Biochemist: The target is a bacterial zinc finger CHC2-type domain-containing protein, and the binder is a nanobody.

Target sequence: MARIPEQEIERLKAEVSLQRLVEAKGVTLARQGKDWLGCCPFHADRTPSLVVSPGKNLWYCLGACATGGTVIDWVMKAERVSFRHAVELLRNDAPLTGPVVRQATVPKLAAPVGAGQSDHRRRGRR

Starting design: EVQLVESGGGLVQAGGSLRLSCVASGITIDDEFLAWYRQPPGNERDWVATIYSDLKKYADSVKGRFTVSRDNAKNTLYLQMNSLEPEDTATYYCWDIQNKIWGQGTLVTVSS

Predicted structure:
């Protein structure tokens, strides 16, 4: 029976960037004051309702989901897994030397637009 | 300890208005995710409105009629309810999502 040490839970909450997880899920975030706003991926909504607070490292859906929490809560909901599985997923993606499967070097490239190539390596036509 | 206490409920005729208050202690509300919910008689609690910082969101059934706001100096969350309908009859609760604390509720009855 494996127990997750409380200090590991606190480390994940402090060190894993929620904003990065949210963007990796395909949510486009726009700055709104000290926080970021986007369309919640967990329900359909005509207006943005997902708030990401980088200062607190918390998220909350202001709309129909009316739920939120930490990076662990995000993974539980996004991947539909238990708390323990969410912690295991986050540990594998943490800044430790674990597998760098997708979060650091997403094949499509982390930057949504960098993949667009329209930006500017202007050297191109030149 | 965190406590939330609602007040301002009562009996009002359809078309009328009420302002509910939720006084918080043990937290400061200026940077909390706070919401209003309501529970119609014999039904489940339904989300009404959420406020965080300057961001506000409303259930479709109350948009344009209800306004959520707060007064940081009084550490109080408000719900202004206008154009009340009999379907708005419910016990209204404030909810602190981060601390997972409910208030005790205040009853609003809208008569025809």
């Amino acid at each position: 029976m494996a127990r997750i040490p409380e200090q590991e839970i606190e480390r994940l909450k402090a060190e894993v960037s929620l904003q990065r997880l949210v963007e990796a899920k395909g949510v486009t975030l726009a700055r709104q004051g000290k926080d970021w706003l986007g369309c919640c991926p967990f329900h359909a909504d005509r207006t943005p309702s997902l708030v990401v607070s980088p200062g607190k490292n918390l998220w909350y859906c202001l709309g129909a989901c009316a739920t939120g929490g930490t990076v662990i809560d995000w993974v539980m909901k996004a991947e539909r897994v238990s708390f323990r599985h969410a912690v295991e997923l986050l540990r594998n993606d943490a800044p430790l030397t674990g597998p760098v499967v997708r979060q650091a070097t997403v094949p499509k490239l982390a930057a949504p637009v960098g993949a667009g190539q329209s930006d500017h390596r202007r050297r191109g036509r030149r | 300890e965190v406590q939330l206490v609602e007040s301002g409920g009562g009996l009002v005729q359809a078309g009328g208005s009420l302002r509910l208050s939720c006084v918080a202690s043990g937290i400061t509300i200026d940077d909390e995710f706070l919401a209003w919910y309501r529970q119609p008689p014999g039904n489940e609690r339904d989300w009404v409105a959420t406020i965080y910082s300057d961001l506000k969101k409303y259930a479709d059934s109350v948009k344009g009629r209800f306004t959520v706001s707060r007064d940081n100096a009084k550490n109080t969350l408000y719900l202004q309810m206008n154009s009340l309908e009999p379907e708005d009859t419910a016990t209204y609760y404030c909810w602190d999502i981060q601390n997972k604390i409910w208030g005790q509720g205040t009853l609003v009855t809208v008569s025809s």

How does the design sit?

Structural biologist: All structures and binding effects here are computed, not measured. Numbering is sequential along each chain, without an antibody scheme.

In the binder's CDR1, Asp31 forms a salt bridge with target Lys34, and Phe33 rests on target Val51 and Tyr60. CDR2 gathers around target Leu62, with its Tyr52 hydrogen bonding to target Asp35. Framework Trp47 covers target Leu62, Gly63 and Ala66, while CDR3 meets target Leu58 and Tyr60.

Biochemist: Summarise what T50L, S53D and L55M do to binding.

Structural biologist: Predicted binding is reduced, so the start remains the working design. Binder Thr50 and Leu55 originally touch target Leu62, while binder Ser53 grazes target Lys34. The candidate has no reliable placement, leaving the cause unclear.

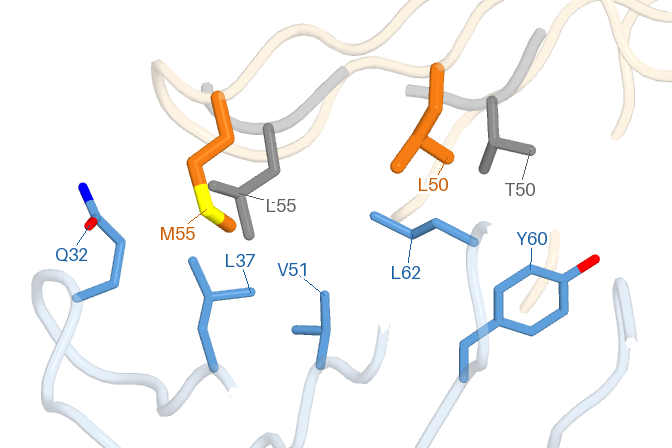
L55M and T50L near target Val51, Tyr60 and Leu62, with old side chains gray, new ones orange and target residues blue. The close-ups each come from a single predicted structure, whose polar contacts are dashed; the text goes by what most predictions agree on, which may be fewer bonds.

Biochemist: Could E32R and I97M give a tighter hold?

Structural biologist: Yes, the modelled hold is tighter, and both mutations carry forward. Binder Met97 keeps isoleucine's contact with target Tyr60 and adds target Ala66, perhaps through its longer, flexible chain. Binder Glu32 only brushes target Lys56, and arginine finds no steady partner. Their contributions cannot be separated.

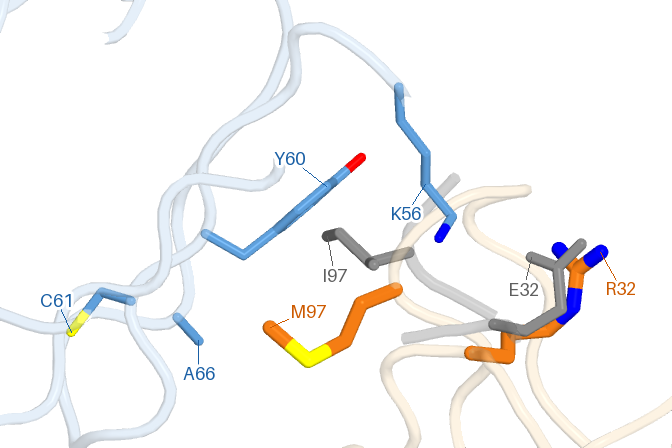
I97M and E32R with target Lys56, Tyr60 and Ala66.

Biochemist: Do F33Y and L55E reduce affinity?

Structural biologist: Yes, predicted affinity drops sharply, with no dependable pose. In the working design, binder Phe33 and Leu55 both touch target Leu62. Burying a hydroxyl and a charge on that oily surface may cost too much lost hydration.

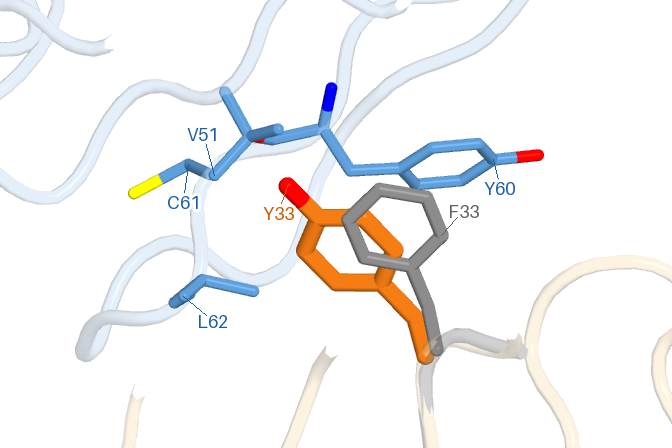
F33Y, overlaid on the earlier pose, with target Val51, Tyr60 and Leu62.

Biochemist: How does the candidate with T50R, Y52R and L55V compare with the working design?

Structural biologist: It falls far short in predicted affinity and cannot be placed reliably. All three original binder residues contact target Leu62, and two arginines together may suit that nonpolar patch poorly.

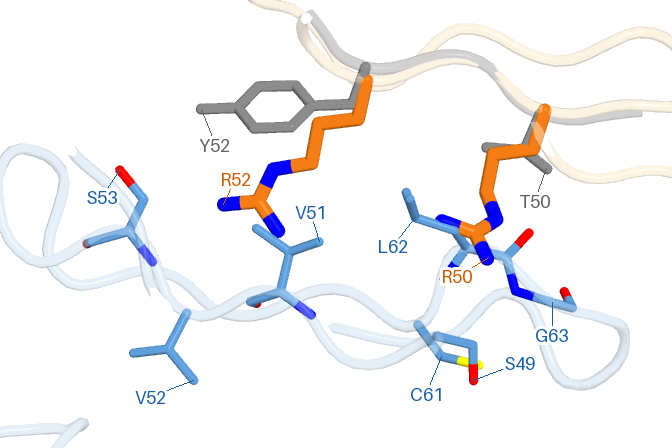
Y52R and T50R, overlaid on the earlier pose, with target Val51, Ser53 and Leu62.

Biochemist: With S53N and K57H, is binding tighter or looser?

Structural biologist: Tighter, by prediction, and this becomes the working design. Binder His57 trades lysine's hydrogen bond to target Thr47 for one to the backbone of target Pro48, adding target Ser49 while keeping Leu62. Its compact ring may fit well there. Binder Asn53 lightly touches target Lys34 and Asp35, where serine has no steady contact, so either mutation could contribute.

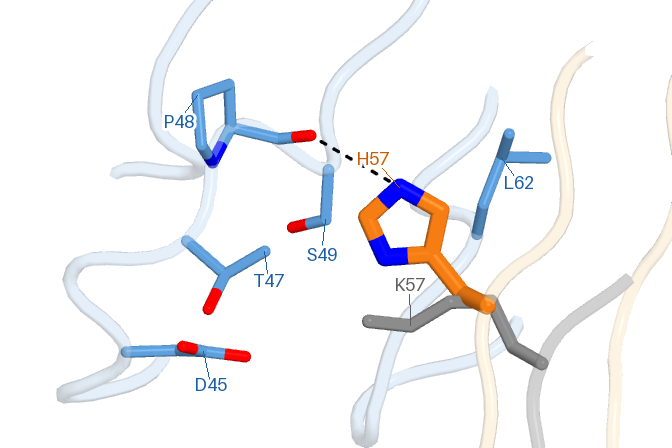
K57H with target Thr47, Pro48, Ser49 and Leu62.

Biochemist: Which way does affinity move with D31G and T50Q?

Structural biologist: Steeply downward in the prediction, with no settled pose. Glycine removes the charge with which binder Asp31 now pairs with target Lys34 and Lys56. Glutamine may also disturb binder Thr50's hydrogen bond to the backbone of target Leu62.

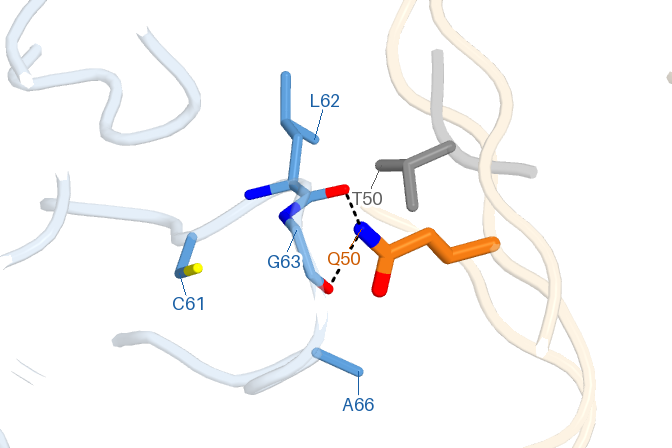
T50Q with target Cys61, Leu62 and Gly63.

Biochemist: What is the consequence of D31G with Y52F?

Structural biologist: Greatly reduced predicted binding, and an uncertain placement. Besides losing Asp31's charge, the binder loses the hydroxyl of Tyr52, a residue that hydrogen bonds to target Lys34, Asp35 and Lys56. That charged patch is probably left short of partners.

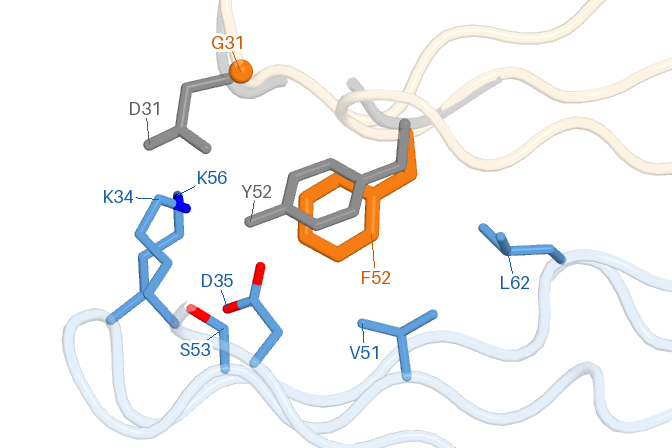
Y52F and D31G, overlaid on the earlier pose, with target Lys34, Asp35 and Lys56.

Biochemist: Could Y52Q and M97L tighten the hold?

Structural biologist: No, the computed hold is far looser, without a trustworthy pose. Glutamine can hydrogen bond but probably cannot replace binder Tyr52's ring against target Val51 and Leu62. Leucine may also alter binder Met97's fit against target Tyr60 and Ala66.

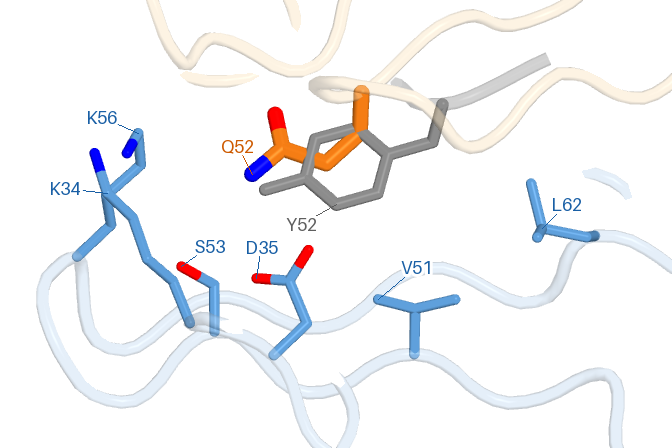
Y52Q with target Asp35, Val51 and Leu62.

Biochemist: Do F33I and N53R lower affinity?

Structural biologist: Yes, predicted affinity falls greatly. Binder Ile33 keeps target Tyr60 and Leu62 but loses Val51. Binder Arg53 gains a salt bridge with target Asp35, yet sits near positive target Lys34, which loses its bonds to binder Asp31 and Tyr52. One new charge pair apparently cannot offset those losses.

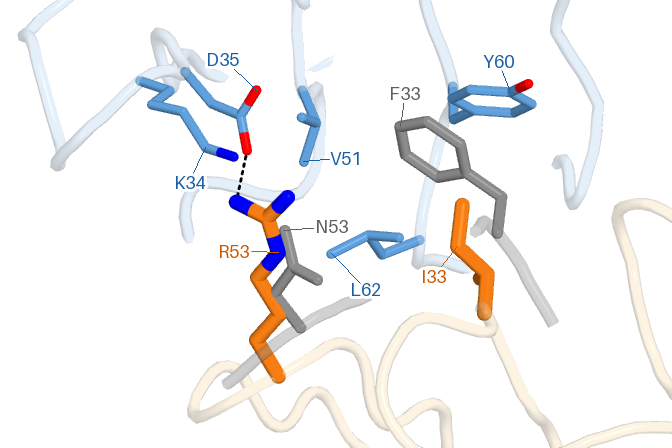
F33I and N53R with target Lys34, Asp35, Val51 and Tyr60.

Biochemist: How do D31F and N53L fare against the working design?

Structural biologist: Far worse in computed affinity, with no clear pose. The binder gives up Asp31's salt bridges and Asn53's light contacts. Hydrophobic replacements probably offer little to charged target Lys34, Asp35 and Lys56.

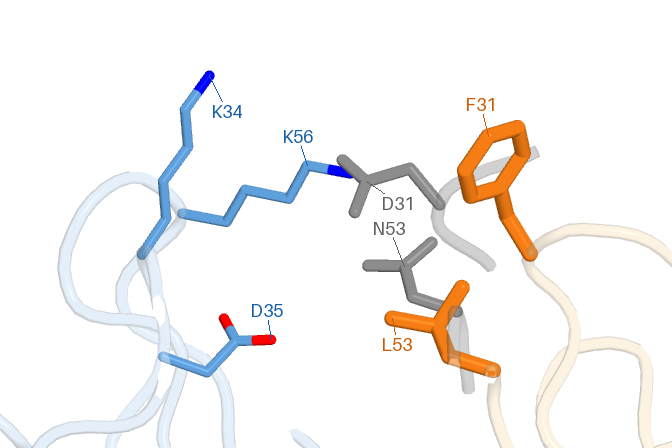
D31F and N53L with target Lys34, Asp35 and Lys56.

Biochemist: Is the candidate with D31E and Y52F tighter or looser?

Structural biologist: Much looser in the model, and its placement is unreliable. Both mutations look conservative, but glutamate extends binder Asp31's charge outward, and phenylalanine lacks binder Tyr52's hydroxyl. Bonding to target Lys34 and Lys56 may need precise geometry.

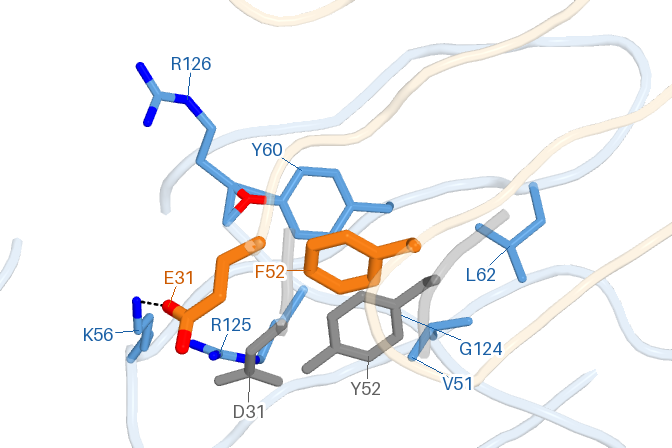
Y52F and D31E with target Val51, Lys56, Tyr60 and Leu62.

Biochemist: Where does affinity go with T50Y, Y52R and L55F?

Structural biologist: Downward, by prediction, and the pose shifts. Binder Tyr50 touches target Val51 and Leu62 without threonine's hydrogen bond, and binder Phe55 leaves target Leu62 for Gln32. Binder Arg52 forms a salt bridge with target Asp35 but approaches target Lys56, where repulsion may offset the gain.

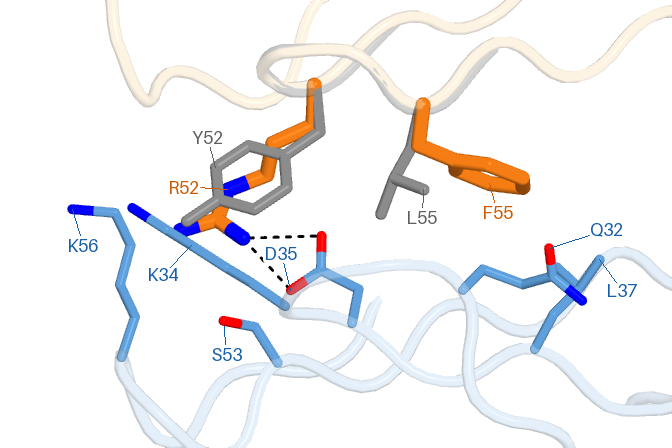
Y52R and L55F, with the old binder overlaid on the new pose, near target Gln32, Asp35 and Lys56.

Biochemist: Summarise the effect of D31W and T50W.

Structural biologist: Predicted binding is much weaker, and no convincing pose emerges. The binder loses Asp31's pairing with the target lysines, and a bulky indole may crowd the spot where binder Thr50 meets target Leu62.

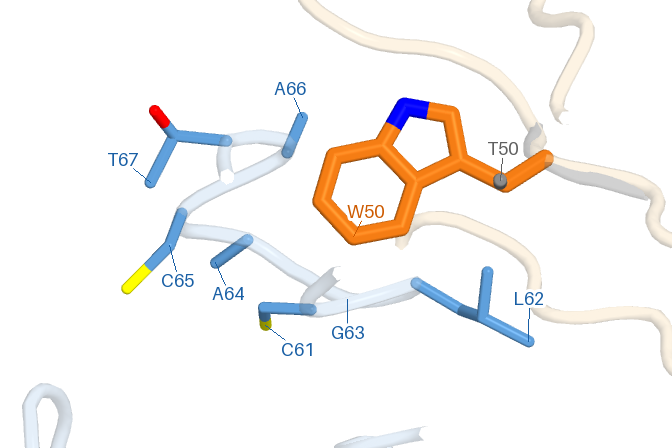
T50W, overlaid on the earlier pose, with target Leu62, Gly63 and Ala66.

Biochemist: Could D31N, Y52R and D54Q strengthen the hold?

Structural biologist: No, the expected hold is far weaker, with the pose unresolved. Binder Asp54 has no steady target contact, but Asp31 and Tyr52 both engage target Lys34 and Lys56. Removing negative charge while adding arginine plausibly works against those lysines.

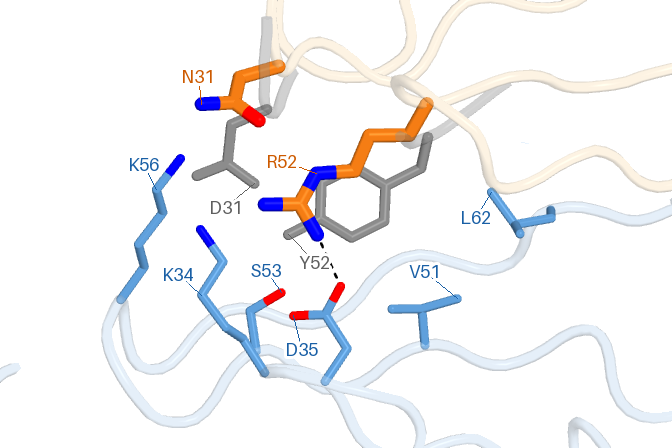
Y52R and D31N with target Lys34, Asp35 and Lys56.

Biochemist: Do T50E and D54E reduce affinity?

Structural biologist: Yes, computed affinity drops steeply, and the placement is doubtful. Binder Thr50 touches and hydrogen bonds to target Leu62, whereas binder Asp54 lacks a steady partner. Glutamate at 50 might sit badly near the target's backbone carbonyls, though its effect is not isolated.

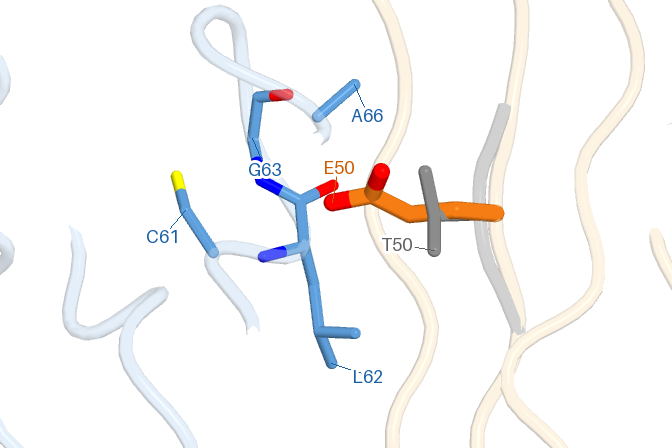
T50E, overlaid on the earlier pose, with target Cys61, Leu62 and Gly63.

Biochemist: How does the candidate with D31Y, L55F and H57R compare?

Structural biologist: It trails the working design badly in predicted affinity. It replaces binder Asp31, with its salt bridges, and binder Leu55 and His57, both touching target Leu62. Without a credible pose, the contacts cannot say which matters most.

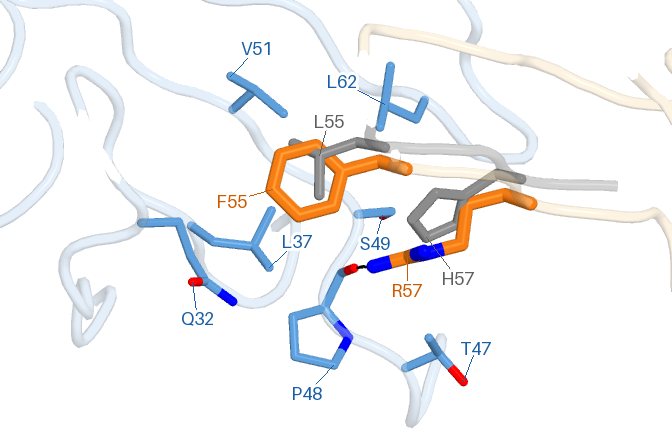
H57R and L55F with target Pro48, Ser49 and Leu62.

Biochemist: With T50K, L55I and Q98E, is binding tighter or looser?

Structural biologist: Tighter, as modelled, and all three join the working design. Binder Lys50 still touches target Leu62, with the backbone hydrogen bond moving to target Gly63. Binder Ile55 reaches target Gln32 and Val51 as well as Leu62. Binder Glu98 keeps target Tyr60, adds Leu58 and forms a salt bridge with target Lys56, which loses its bridge to binder Asp31. Broader packing and the new charge pair may share the credit.

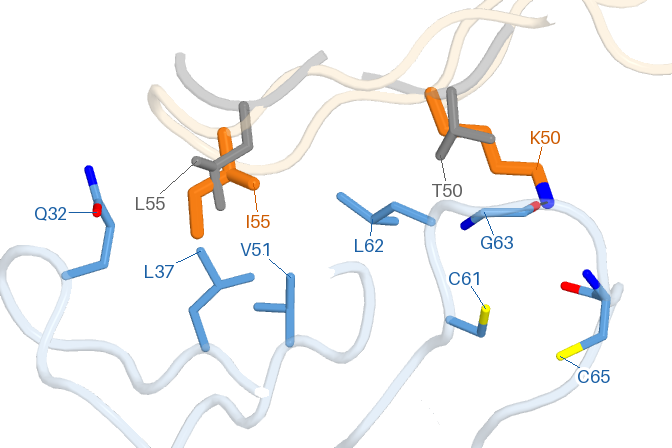
L55I and T50K with target Gln32, Val51, Leu62 and Gly63.

Biochemist: Which way does affinity move with K50S and Y52N?

Structural biologist: Far downward in the prediction, with a shifted pose. Binder Ser50 keeps target Leu62 but loses the bond to Gly63. Binder Asn52 hydrogen bonds to target Asp35 and touches Leu62, but gives up tyrosine's contacts with target Val51 and Ser53. The shorter pair probably fills the interface less well.

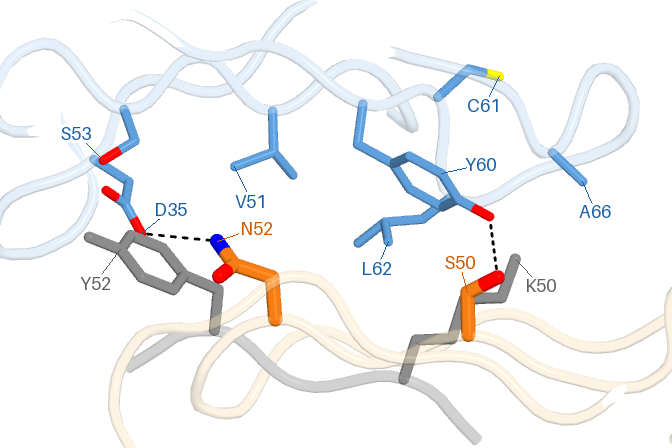
Y52N and K50S with target Asp35, Val51, Ser53 and Leu62.

Biochemist: What do F33L and N53M do to binding?

Structural biologist: They greatly reduce predicted binding, leaving no reliable pose. Leucine may not match binder Phe33's spread across target Val51, Ser53, Tyr60 and Leu62. Methionine lacks the amide of binder Asn53, which now hydrogen bonds to target Asp35.

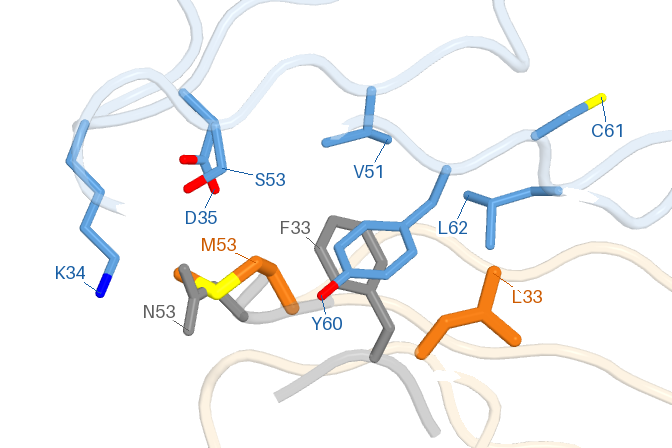
F33L and N53M with target Asp35, Val51, Tyr60 and Leu62.

Biochemist: Which design comes out best overall?

Structural biologist: The one carrying E32R, T50K, S53N, L55I, K57H, I97M and Q98E. It is predicted to bind far better than the start, with a confidently modelled interface.

Final design: EVQLVESGGGLVQAGGSLRLSCVASGITIDDRFLAWYRQPPGNERDWVAKIYNDIKHYADSVKGRFTVSRDNAKNTLYLQMNSLEPEDTATYYCWDMENKIWGQGTLVTVSS

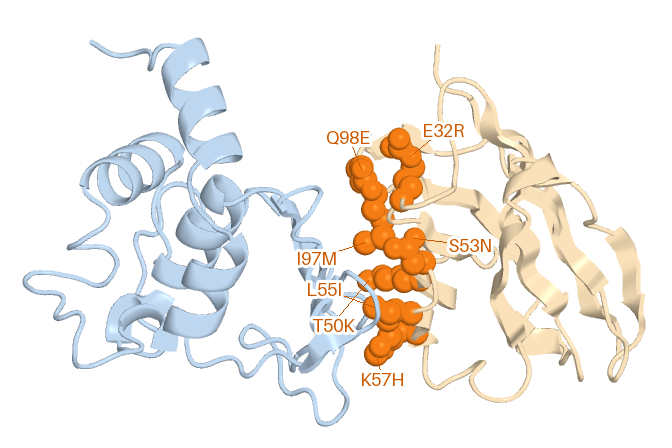
The final complex, with the target pale blue, the binder pale orange and side chains that differ from the start as orange spheres.

Biochemist: What does this target want from a binder?

Structural biologist: The predictions favor nonpolar cover over target Val51, Tyr60 and Leu62, supplied by the binder's aromatic Phe33 and Tyr52 and its hydrophobic Ile55 and Met97, with framework Trp47 over target Gly63 and Ala64.

Around that core they favor well-placed polar partners: acidic binder Asp31 and Glu98 for target Lys34 and Lys56, neutral binder Asn53 for target Asp35, and binder Lys50 and His57 for the target backbone.

They argue against replacing binder Asp31, Phe33 or Tyr52, even conservatively, and against positive charge beside the target lysines. Binder position 50 follows no simple size or charge rule, since lysine appears in an improvement and arginine in a large loss. Every candidate combines mutations, so these preferences for individual positions remain inferences.